# Antibody Fv variants against a halobacterial phosphopantetheine-binding protein

The target is a phosphopantetheine-binding protein from Halobacteria.

Target sequence: MSTTTESTVDEIVAERLGLAESAFDDETRFEEDVDAESLDLVELAEAVEATVGVHVPDEDLADLETVGEFKAYVAERA

Starting Fv, with each chain numbered sequentially: VH: EVQLVESGGGLVQPGGSLRLSCAASGFTDKIGLESWVRQAPGKGPEWVANIGLSGGSTHYVDSVKGRFTISRDNAKNSLYLQMNSLRAEDTAVYYCARIELEESSFSYWGQGTLVTVSS VL: DIQMTQSPSSLSASVGDRVTVTCRASEFVRNYLNWYQQKPGKAPKVLIYAANTLQSGVPSRFSGSGSGTDFTLTISSLQPEDFATYYCQQSNYLPLTFGQGTKLEIK

Folding the sequences together gives this model.
């Protein structure tokens, strides 16, 4: 079940990583499945903060391996 | 030089099972979604399933959910489609294809393997 | 599911003609719209991706336009080898869906 916050994060992920929304789901791994690197993830976190108002510290970001984990992190703090 | 080669098609009775294989070669550093697309006689293509490189992200068209399973073996550069509880409407040429994430298109296709489901 | 409706379903034209095929998505698909050519007995071959980007190796007489829900494939000067069926396909949302096809016959 997707929330409005989770849908917004999906749009940001798609835009920042240059992916169609059909190309990923909650099980998609940033590095292995879409070749996202740490700079890509930092920029993603910055875009989320600007749009949703949730700060994702670099330390926490390093532990978020899937799109679903990232979305849950953001949704819990929105 | 990318090649995709399907195998495992054939004639099967309704309710039966088949396992399709796709051998991939020539891919170096590209990340994409390995996919099965089918085409029934006289019809357009229909996307069936795709799977990410990690193997954890899978998607299926509704008509095959619970009956078909996509999987991959990265050590063998192979993609599989396990098809159970086959129905007449599953009759089609099955293509192995790859979605290039950058293009978001089916940029590579195999030659296809025919699956016929009939009494 | 996003329905992709192509028009016309079939078309006859002469070598040298300008040919236009349209594709309408039932929902907004941004620019995630692809065009494929398929000849009998062969797998489809991508011609255009991202609505208007020509795939490497595809002749420049093929072009695509549109965004959102309305898209067009144009062949500027039809050649004998262009006899085929053409499909549009959206990649924005699952399930990925193809149009029903446009069969192009050369007079």

All structures here are computed, so every effect on binding is a prediction rather than a measurement.

## 1. Light-chain Asn92

Changing light-chain asparagine 92 to serine, in CDR-L3, makes a far poorer predicted binder than the starting design, our initial reference. Asn92 forms a backbone-to-backbone hydrogen bond with target Ser22, whereas the mutant has no reliable placement. Serine could make the same bond, so this contact does not explain the loss.

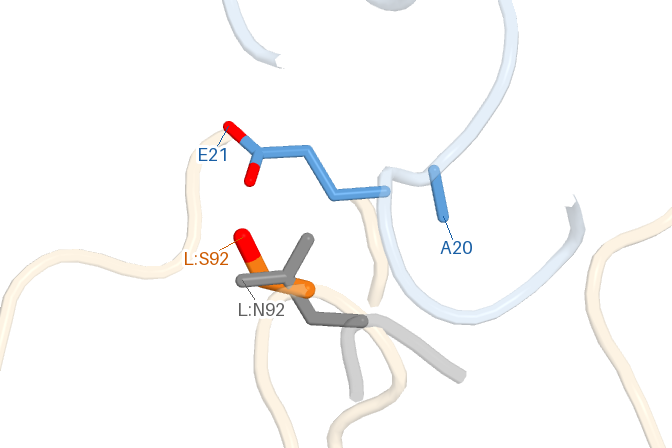
Light-chain asparagine 92 to serine near target Ala20 and Glu21, with the old side chain gray, the new one orange and target residues blue. Dashes in these pictures mark polar contacts in a single prediction; the text goes by what most predictions agree on, which may be fewer bonds.

## 2. Light-chain Leu94

With light-chain leucine 94 changed to phenylalanine, the modelled interface deteriorates sharply. This CDR-L3 leucine rests against target Ser22, but the mutant cannot be positioned with confidence. A rigid ring may fit poorly here.

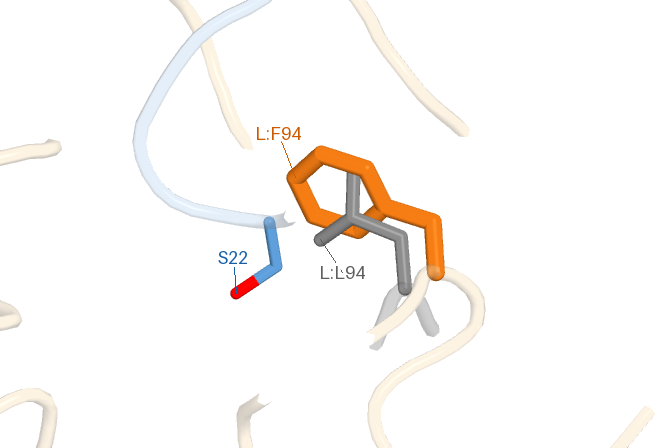
Light-chain leucine 94 to phenylalanine beside target Ser22.

## 3. Heavy-chain Ser104

Heavy-chain serine 104 to threonine, in CDR-H3, is expected to hurt. Serine only grazes target Ala20, while threonine, with its extra methyl group, sits against it. The added contact leaves the decline unexplained.

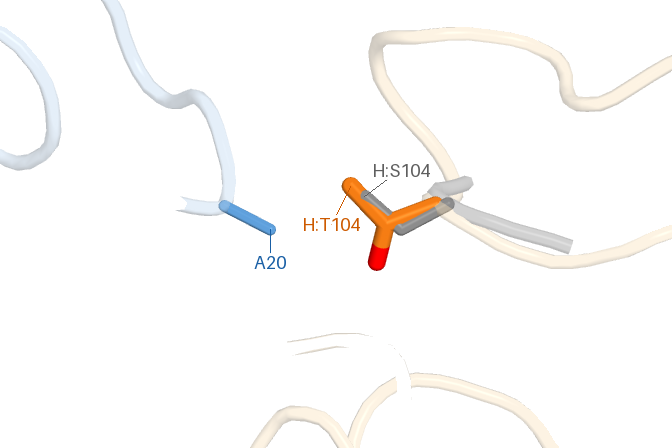
Heavy-chain serine 104 to threonine beside target Ala20.

## 4. Light-chain Leu94

The mutant with light-chain leucine 94 changed to glycine is predicted to bind much worse. It has no dependable binding orientation. Glycine removes the side chain that meets target Ser22 and probably loosens the loop.

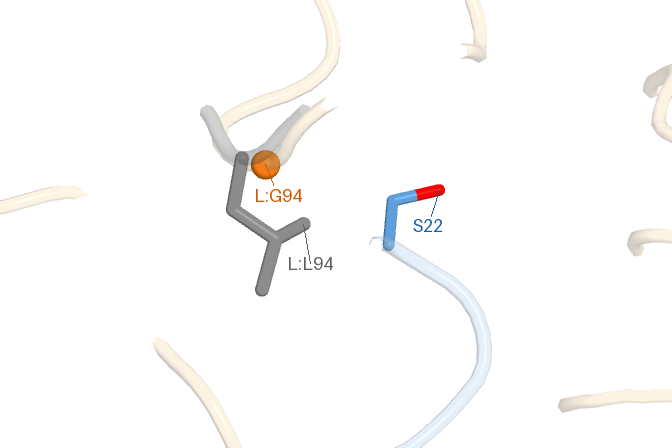
Light-chain leucine 94 to glycine near target Ser22, overlaid on the earlier design's pose.

## 5. Light-chain Leu94

For light-chain leucine 94 to arginine, the predicted effect is positive, and this mutant becomes the reference. Arginine keeps the contact with target Ser22 and adds hydrogen bonds to the backbone of Glu21, Ser22 and Phe24. It plausibly supplies the reach glycine lacks and the flexibility phenylalanine lacks, plus donors for backbone carbonyls.

The binder also shifts. Heavy-chain Leu33 reaches target Phe24, and the backbone of heavy-chain Leu53 and Ser54 bonds to target Glu27. Heavy-chain Ser54 loses its side-chain bond to target Asp33, and heavy-chain His59 leaves target Asp25.

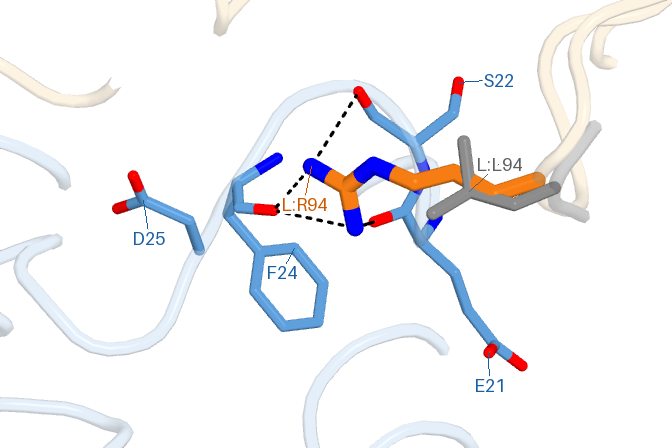
Light-chain leucine 94 to arginine with target Glu21, Ser22, Phe24 and Asp25, the old binder overlaid on the new pose.

## 6. Light-chain Arg30

Light-chain arginine 30 to tyrosine, in CDR-L1, is predicted to bind worse. Arginine touches target Ala14 and hydrogen-bonds to the Leu19 backbone, while tyrosine finds no lasting contact. Light-chain Tyr32 also loses a bond to the target Gly18 backbone. A long, flexible donor seems better suited to this loop.

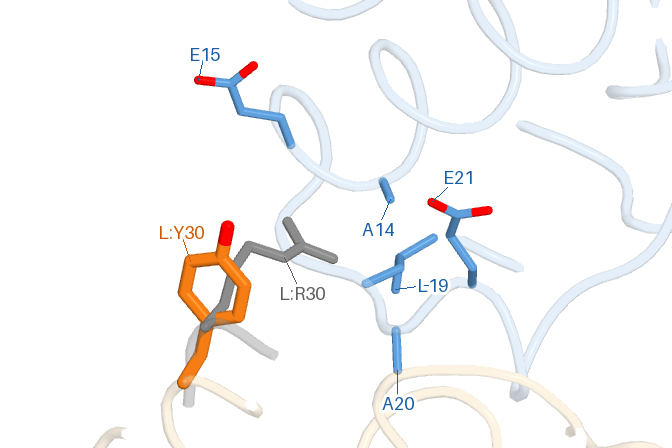
Light-chain arginine 30 to tyrosine near target Ala14, Glu15, Leu19, Ala20 and Glu21.

## 7. Heavy-chain Gly55 and light-chain Leu96

Heavy-chain glycine 55 to tyrosine (CDR-H2), together with light-chain leucine 96 to arginine (CDR-L3), is expected to hurt badly. In the reference, Gly55 skims target Glu27 and Leu96 lies against target Ser22. The mutant's placement is uncertain. Either larger side chain could crowd the interface, but their effects cannot be separated.

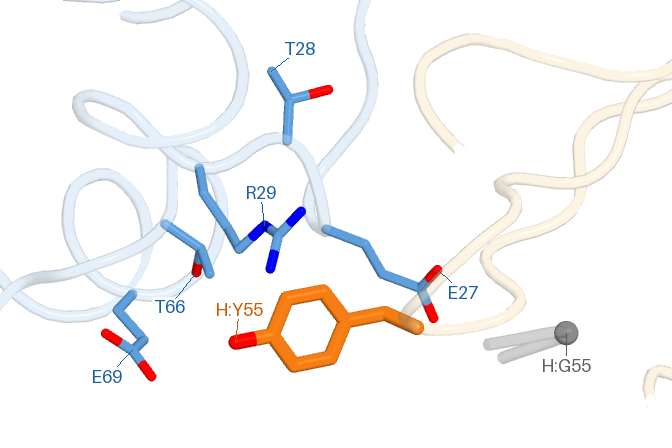
Heavy-chain glycine 55 to tyrosine near target Glu27, Thr28 and Arg29, overlaid on the earlier design's pose.

## 8. Heavy-chain Gly55 and Ser57

Changing heavy-chain glycine 55 to arginine and serine 57 to glycine leaves predicted binding about level, so the reference stays. Arg55 bonds to the target Glu27 backbone but lies against the similarly charged target Arg29. Gly57 gives up serine's hydrogen bonds to target Asp25 and Glu27. Heavy-chain Ser54 gains bonds to target Arg29 and Asp33, while heavy-chain Leu33 loses target Ala23 and Phe24. Gains and losses appear to cancel.

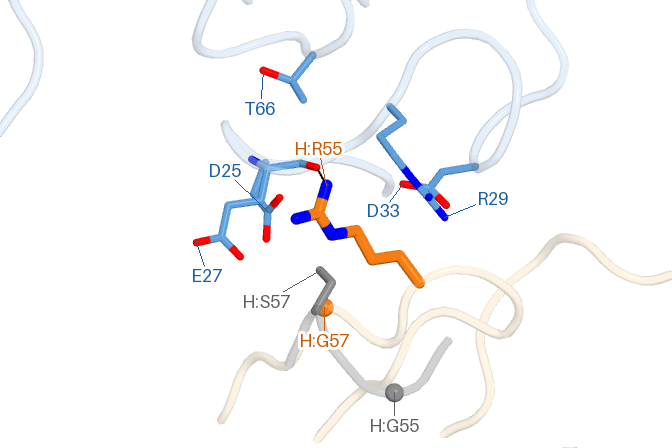
Heavy-chain glycine 55 to arginine and serine 57 to glycine near target Asp25, Glu27, Arg29 and Asp33, the old binder overlaid on the new pose.

## 9. Heavy-chain Leu33 and Gly55

When heavy-chain leucine 33 changes to tyrosine and glycine 55 to serine, the modelled interface improves, and both changes enter the reference. In CDR-H1, Leu33 touches target Ala23 and Phe24; tyrosine keeps the Ala23 contact and hydrogen-bonds to its backbone. Ser55 meets target Asp33 and bonds to it through its own backbone.

Heavy-chain Ser54 also regains its side-chain bond to target Asp33, and heavy-chain Ser57 adds one to target Glu27, which heavy-chain Leu53 and Ser54 release. Hydroxyls suit this acidic surface, but neither change can be credited alone.

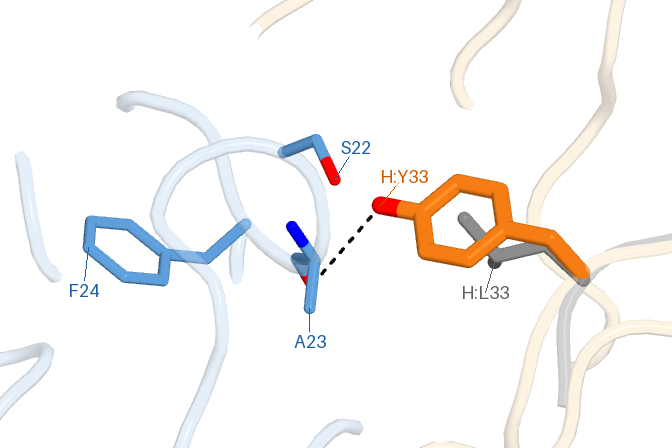
Heavy-chain leucine 33 to tyrosine near target Ser22, Ala23 and Phe24, the old binder overlaid on the new pose.

## 10. Heavy-chain Ile31 and Gly52

The mutant with heavy-chain isoleucine 31 changed to lysine and glycine 52 to arginine is a better predicted binder and becomes the reference. In CDR-H1, isoleucine merely touches target Asp35, whereas lysine forms a salt bridge with it and bonds to the Glu32 backbone. In CDR-H2, Gly52 has no consistent contact, but arginine bonds to the backbone of target Ala23 and Asp33. Both put positive donors against an acidic patch, which probably outweighs small packing losses elsewhere. Their separate shares are unknown.

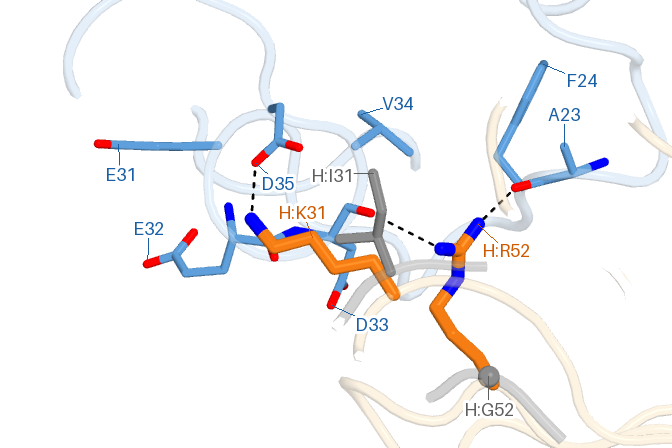
Heavy-chain isoleucine 31 to lysine and glycine 52 to arginine with target Ala23, Phe24 and Glu31 through Asp35.

## 11. Heavy-chain Ser57 and Ser104

The predicted effect of heavy-chain serine 57 to aspartate with serine 104 to glutamate is negative. Ser57 hydrogen-bonds to target Asp25 and Glu27, whereas aspartate puts a negative charge near both and near Asp33. Glu104 contacts target Ala20 more fully than serine does. Repulsion at 57 is a likely cause, though enlarging 104 is also unfavorable in mutant 3.

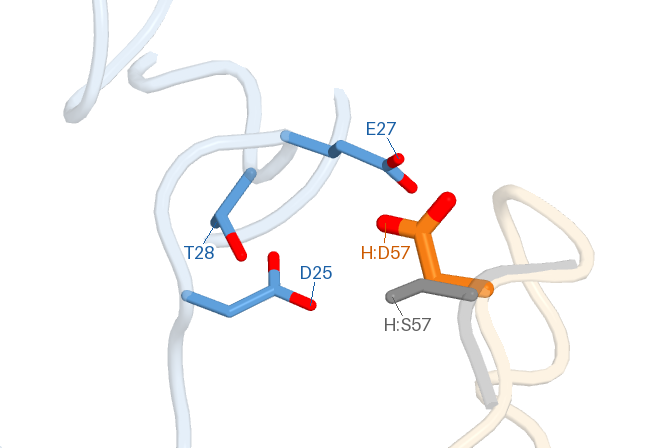
Heavy-chain serine 57 to aspartate near target Asp25, Glu27 and Thr28.

## 12. Heavy-chain His59

Heavy-chain histidine 59 to tyrosine, in CDR-H2, gives a poorer predicted binder. Both rings touch and hydrogen-bond to target Asp25. However, heavy-chain Arg52, heavy-chain Ser57 and light-chain Arg30 lose bonds to target Asp33, Asp25 and Leu19, respectively. The larger ring may keep its own contact by nudging others out of place.

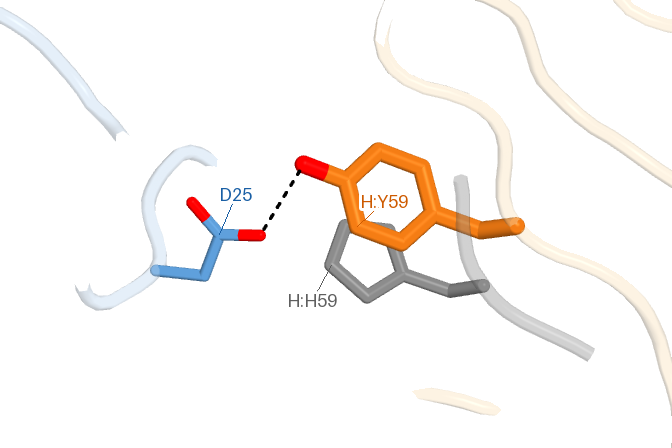
Heavy-chain histidine 59 to tyrosine beside target Asp25.

## 13. Heavy-chain Lys31 and light-chain Asn92

With heavy-chain lysine 31 changed to isoleucine and light-chain asparagine 92 to aspartate, the modelled interface deteriorates. Ile31 loses lysine's contacts with target Glu32 and Asp35, including the salt bridge. Asp92 keeps asparagine's bonds to the backbone of target Glu21 and Ser22. The contacts point to the missing lysine, although the added negative charge may contribute.

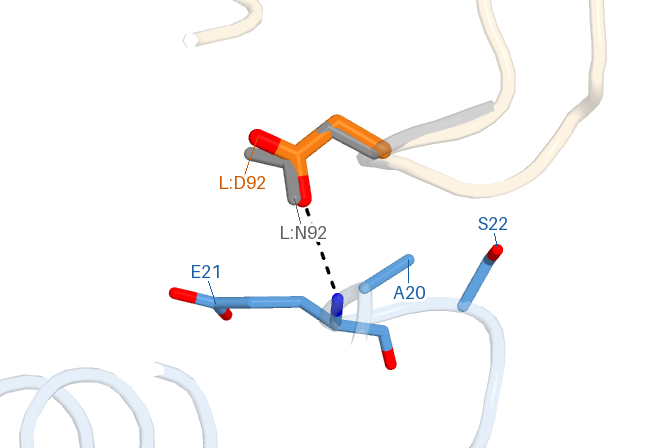
Light-chain asparagine 92 to aspartate near target Ala20, Glu21 and Ser22.

## 14. Light-chain Tyr32 and Ser91

Light-chain tyrosine 32 to valine (CDR-L1) plus serine 91 to arginine (CDR-L3) is predicted to bind worse. Tyr32 covers target Leu19 and Ala20 and bonds to their backbone, while valine only brushes Ala20. Arg91 keeps serine's backbone bond to target Ser22, but its long side chain gains nothing. This pair alone cannot show which change is responsible.

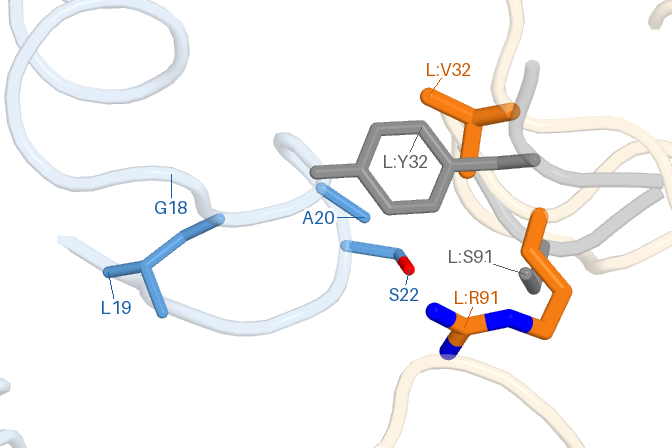
Light-chain tyrosine 32 to valine and serine 91 to arginine near target Gly18, Leu19, Ala20 and Ser22.

## 15. Heavy-chain Ser57 and light-chain Asn92

Combining heavy-chain serine 57 to aspartate with light-chain asparagine 92 to aspartate is expected to hurt. Asp57 again trades hydrogen bonds for a position among target Asp25, Glu27 and Asp33, while Asp92 retains asparagine's contacts. Repulsion at 57 fits both this result and mutant 11, though neither isolates it.

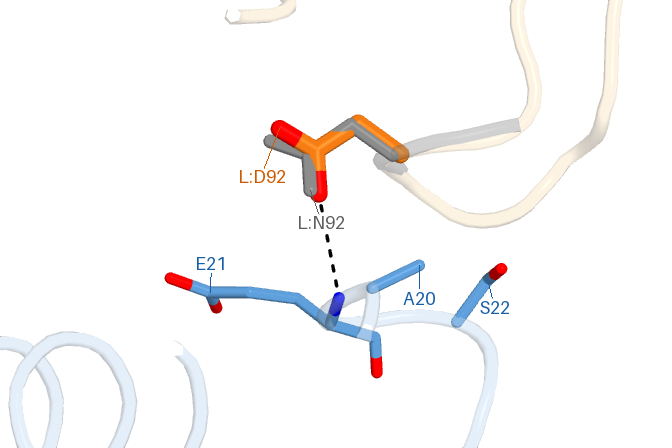
Light-chain asparagine 92 to aspartate with target Ala20, Glu21 and Ser22.

## 16. Heavy-chain Ser55 and light-chain Tyr93

Changing heavy-chain serine 55 to glutamate and light-chain tyrosine 93 to asparagine yields a poorer predicted binder. Ser55 now only grazes target Arg29 and Asp33, and glutamate brings like charge near target Asp25, Glu27 and Asp33. In CDR-L3, Asn93 loses most of tyrosine's contact with target Glu21, and neighboring Asn92 loses its side-chain bond to that residue's backbone. Repulsion and reduced packing may both contribute.

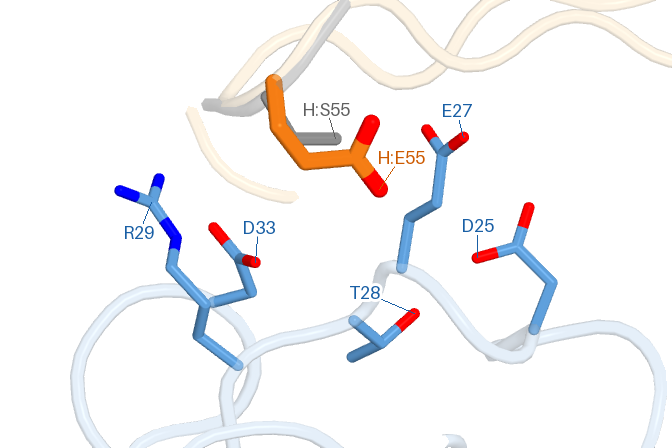
Heavy-chain serine 55 to glutamate near target Asp25, Glu27, Thr28, Arg29 and Asp33.

## 17. Light-chain Tyr32

Light-chain tyrosine 32 to valine, on its own, is predicted to bind about as well, and the reference keeps tyrosine. The bonds to target Leu19 and Ala20 disappear, perhaps offset as heavy-chain Leu101 reaches target Asp35 and light-chain Asn92 settles against target Glu21. This implicates light-chain Arg91 in the decline of mutant 14, at least alongside valine.

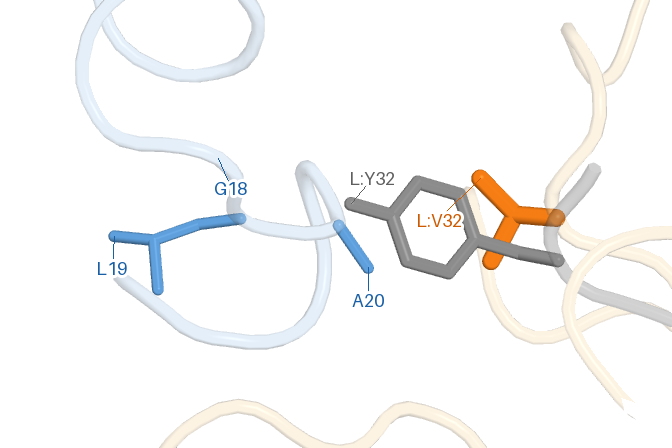
Light-chain tyrosine 32 to valine near target Gly18, Leu19 and Ala20.

## 18. Heavy-chain Tyr33 and light-chain Ser91

With heavy-chain tyrosine 33 changed to phenylalanine and light-chain serine 91 to alanine, the predicted effect is neutral, and neither change is kept. Phe33 still touches target Ala23 but cannot hydrogen-bond to it. Ala91 preserves the backbone bond to target Ser22. Heavy-chain Ser57 and light-chain Arg30 lose bonds to target Asp25 and Leu19, respectively. Neither removed hydroxyl appears essential.

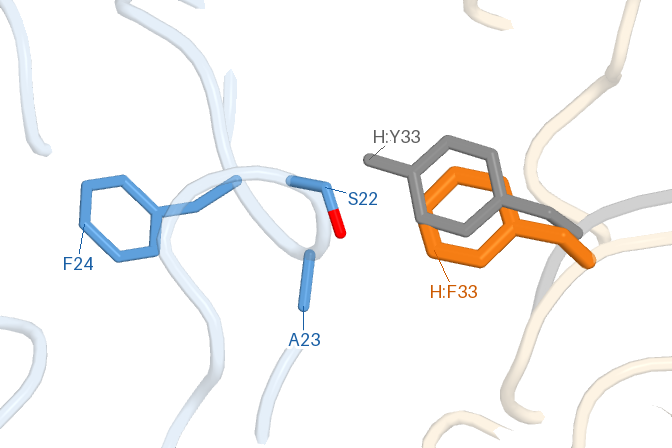
Heavy-chain tyrosine 33 to phenylalanine near target Ser22, Ala23 and Phe24.

## The final design

Mutant 10 is the best overall, carrying light-chain Arg94 and heavy-chain Lys31, Tyr33, Arg52 and Ser55. It is predicted to bind far better than the starting design, with a confidently modelled interface.

Final sequence: VH: EVQLVESGGGLVQPGGSLRLSCAASGFTDKKGYESWVRQAPGKGPEWVANIRLSSGSTHYVDSVKGRFTISRDNAKNSLYLQMNSLRAEDTAVYYCARIELEESSFSYWGQGTLVTVSS VL: DIQMTQSPSSLSASVGDRVTVTCRASEFVRNYLNWYQQKPGKAPKVLIYAANTLQSGVPSRFSGSGSGTDFTLTISSLQPEDFATYYCQQSNYRPLTFGQGTKLEIK

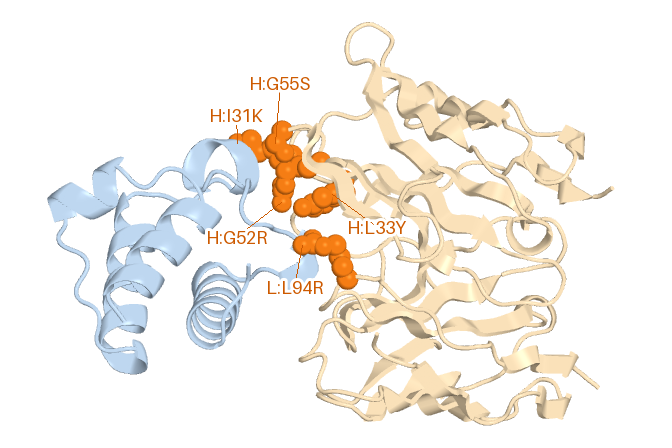
The final complex, with the target pale blue, the binder pale orange and side chains that differ from the start as orange spheres.

## What the target wants

The predictions favor long, positively charged donors that reach the target's backbone and carboxylates. Light-chain Arg94 serves target Ser22 and Phe24, and light-chain Arg30 serves Leu19. Heavy-chain Lys31 and Arg52, introduced together, engage target Glu32, Asp35, Ala23 and Asp33.

Around target Asp25, Glu27 and Asp33, the models favor compact polar residues, namely heavy-chain Ser54, Ser57 and His59. Light-chain Asn92 and Tyr93 hold target Glu21 and Ser22, a heavy-chain aromatic at 33 covers Ala23, and heavy-chain Leu101 supplies hydrophobic contact with Leu19 and Val34. Light-chain 32 tolerates valine, and light-chain 91 seems to prefer a small side chain.

The predictions argue against acidic residues at heavy-chain 55 and 57, a larger residue at heavy-chain 104, and tyrosine at heavy-chain 59 or light-chain 30. Serine at light-chain 92 and glycine or phenylalanine at light-chain 94 are strongly disfavored. Positive charge alone does not appear sufficient, since arginine at light-chain 91 or 96 occurs only in poorer predicted binders; it is favored where it finds a partner.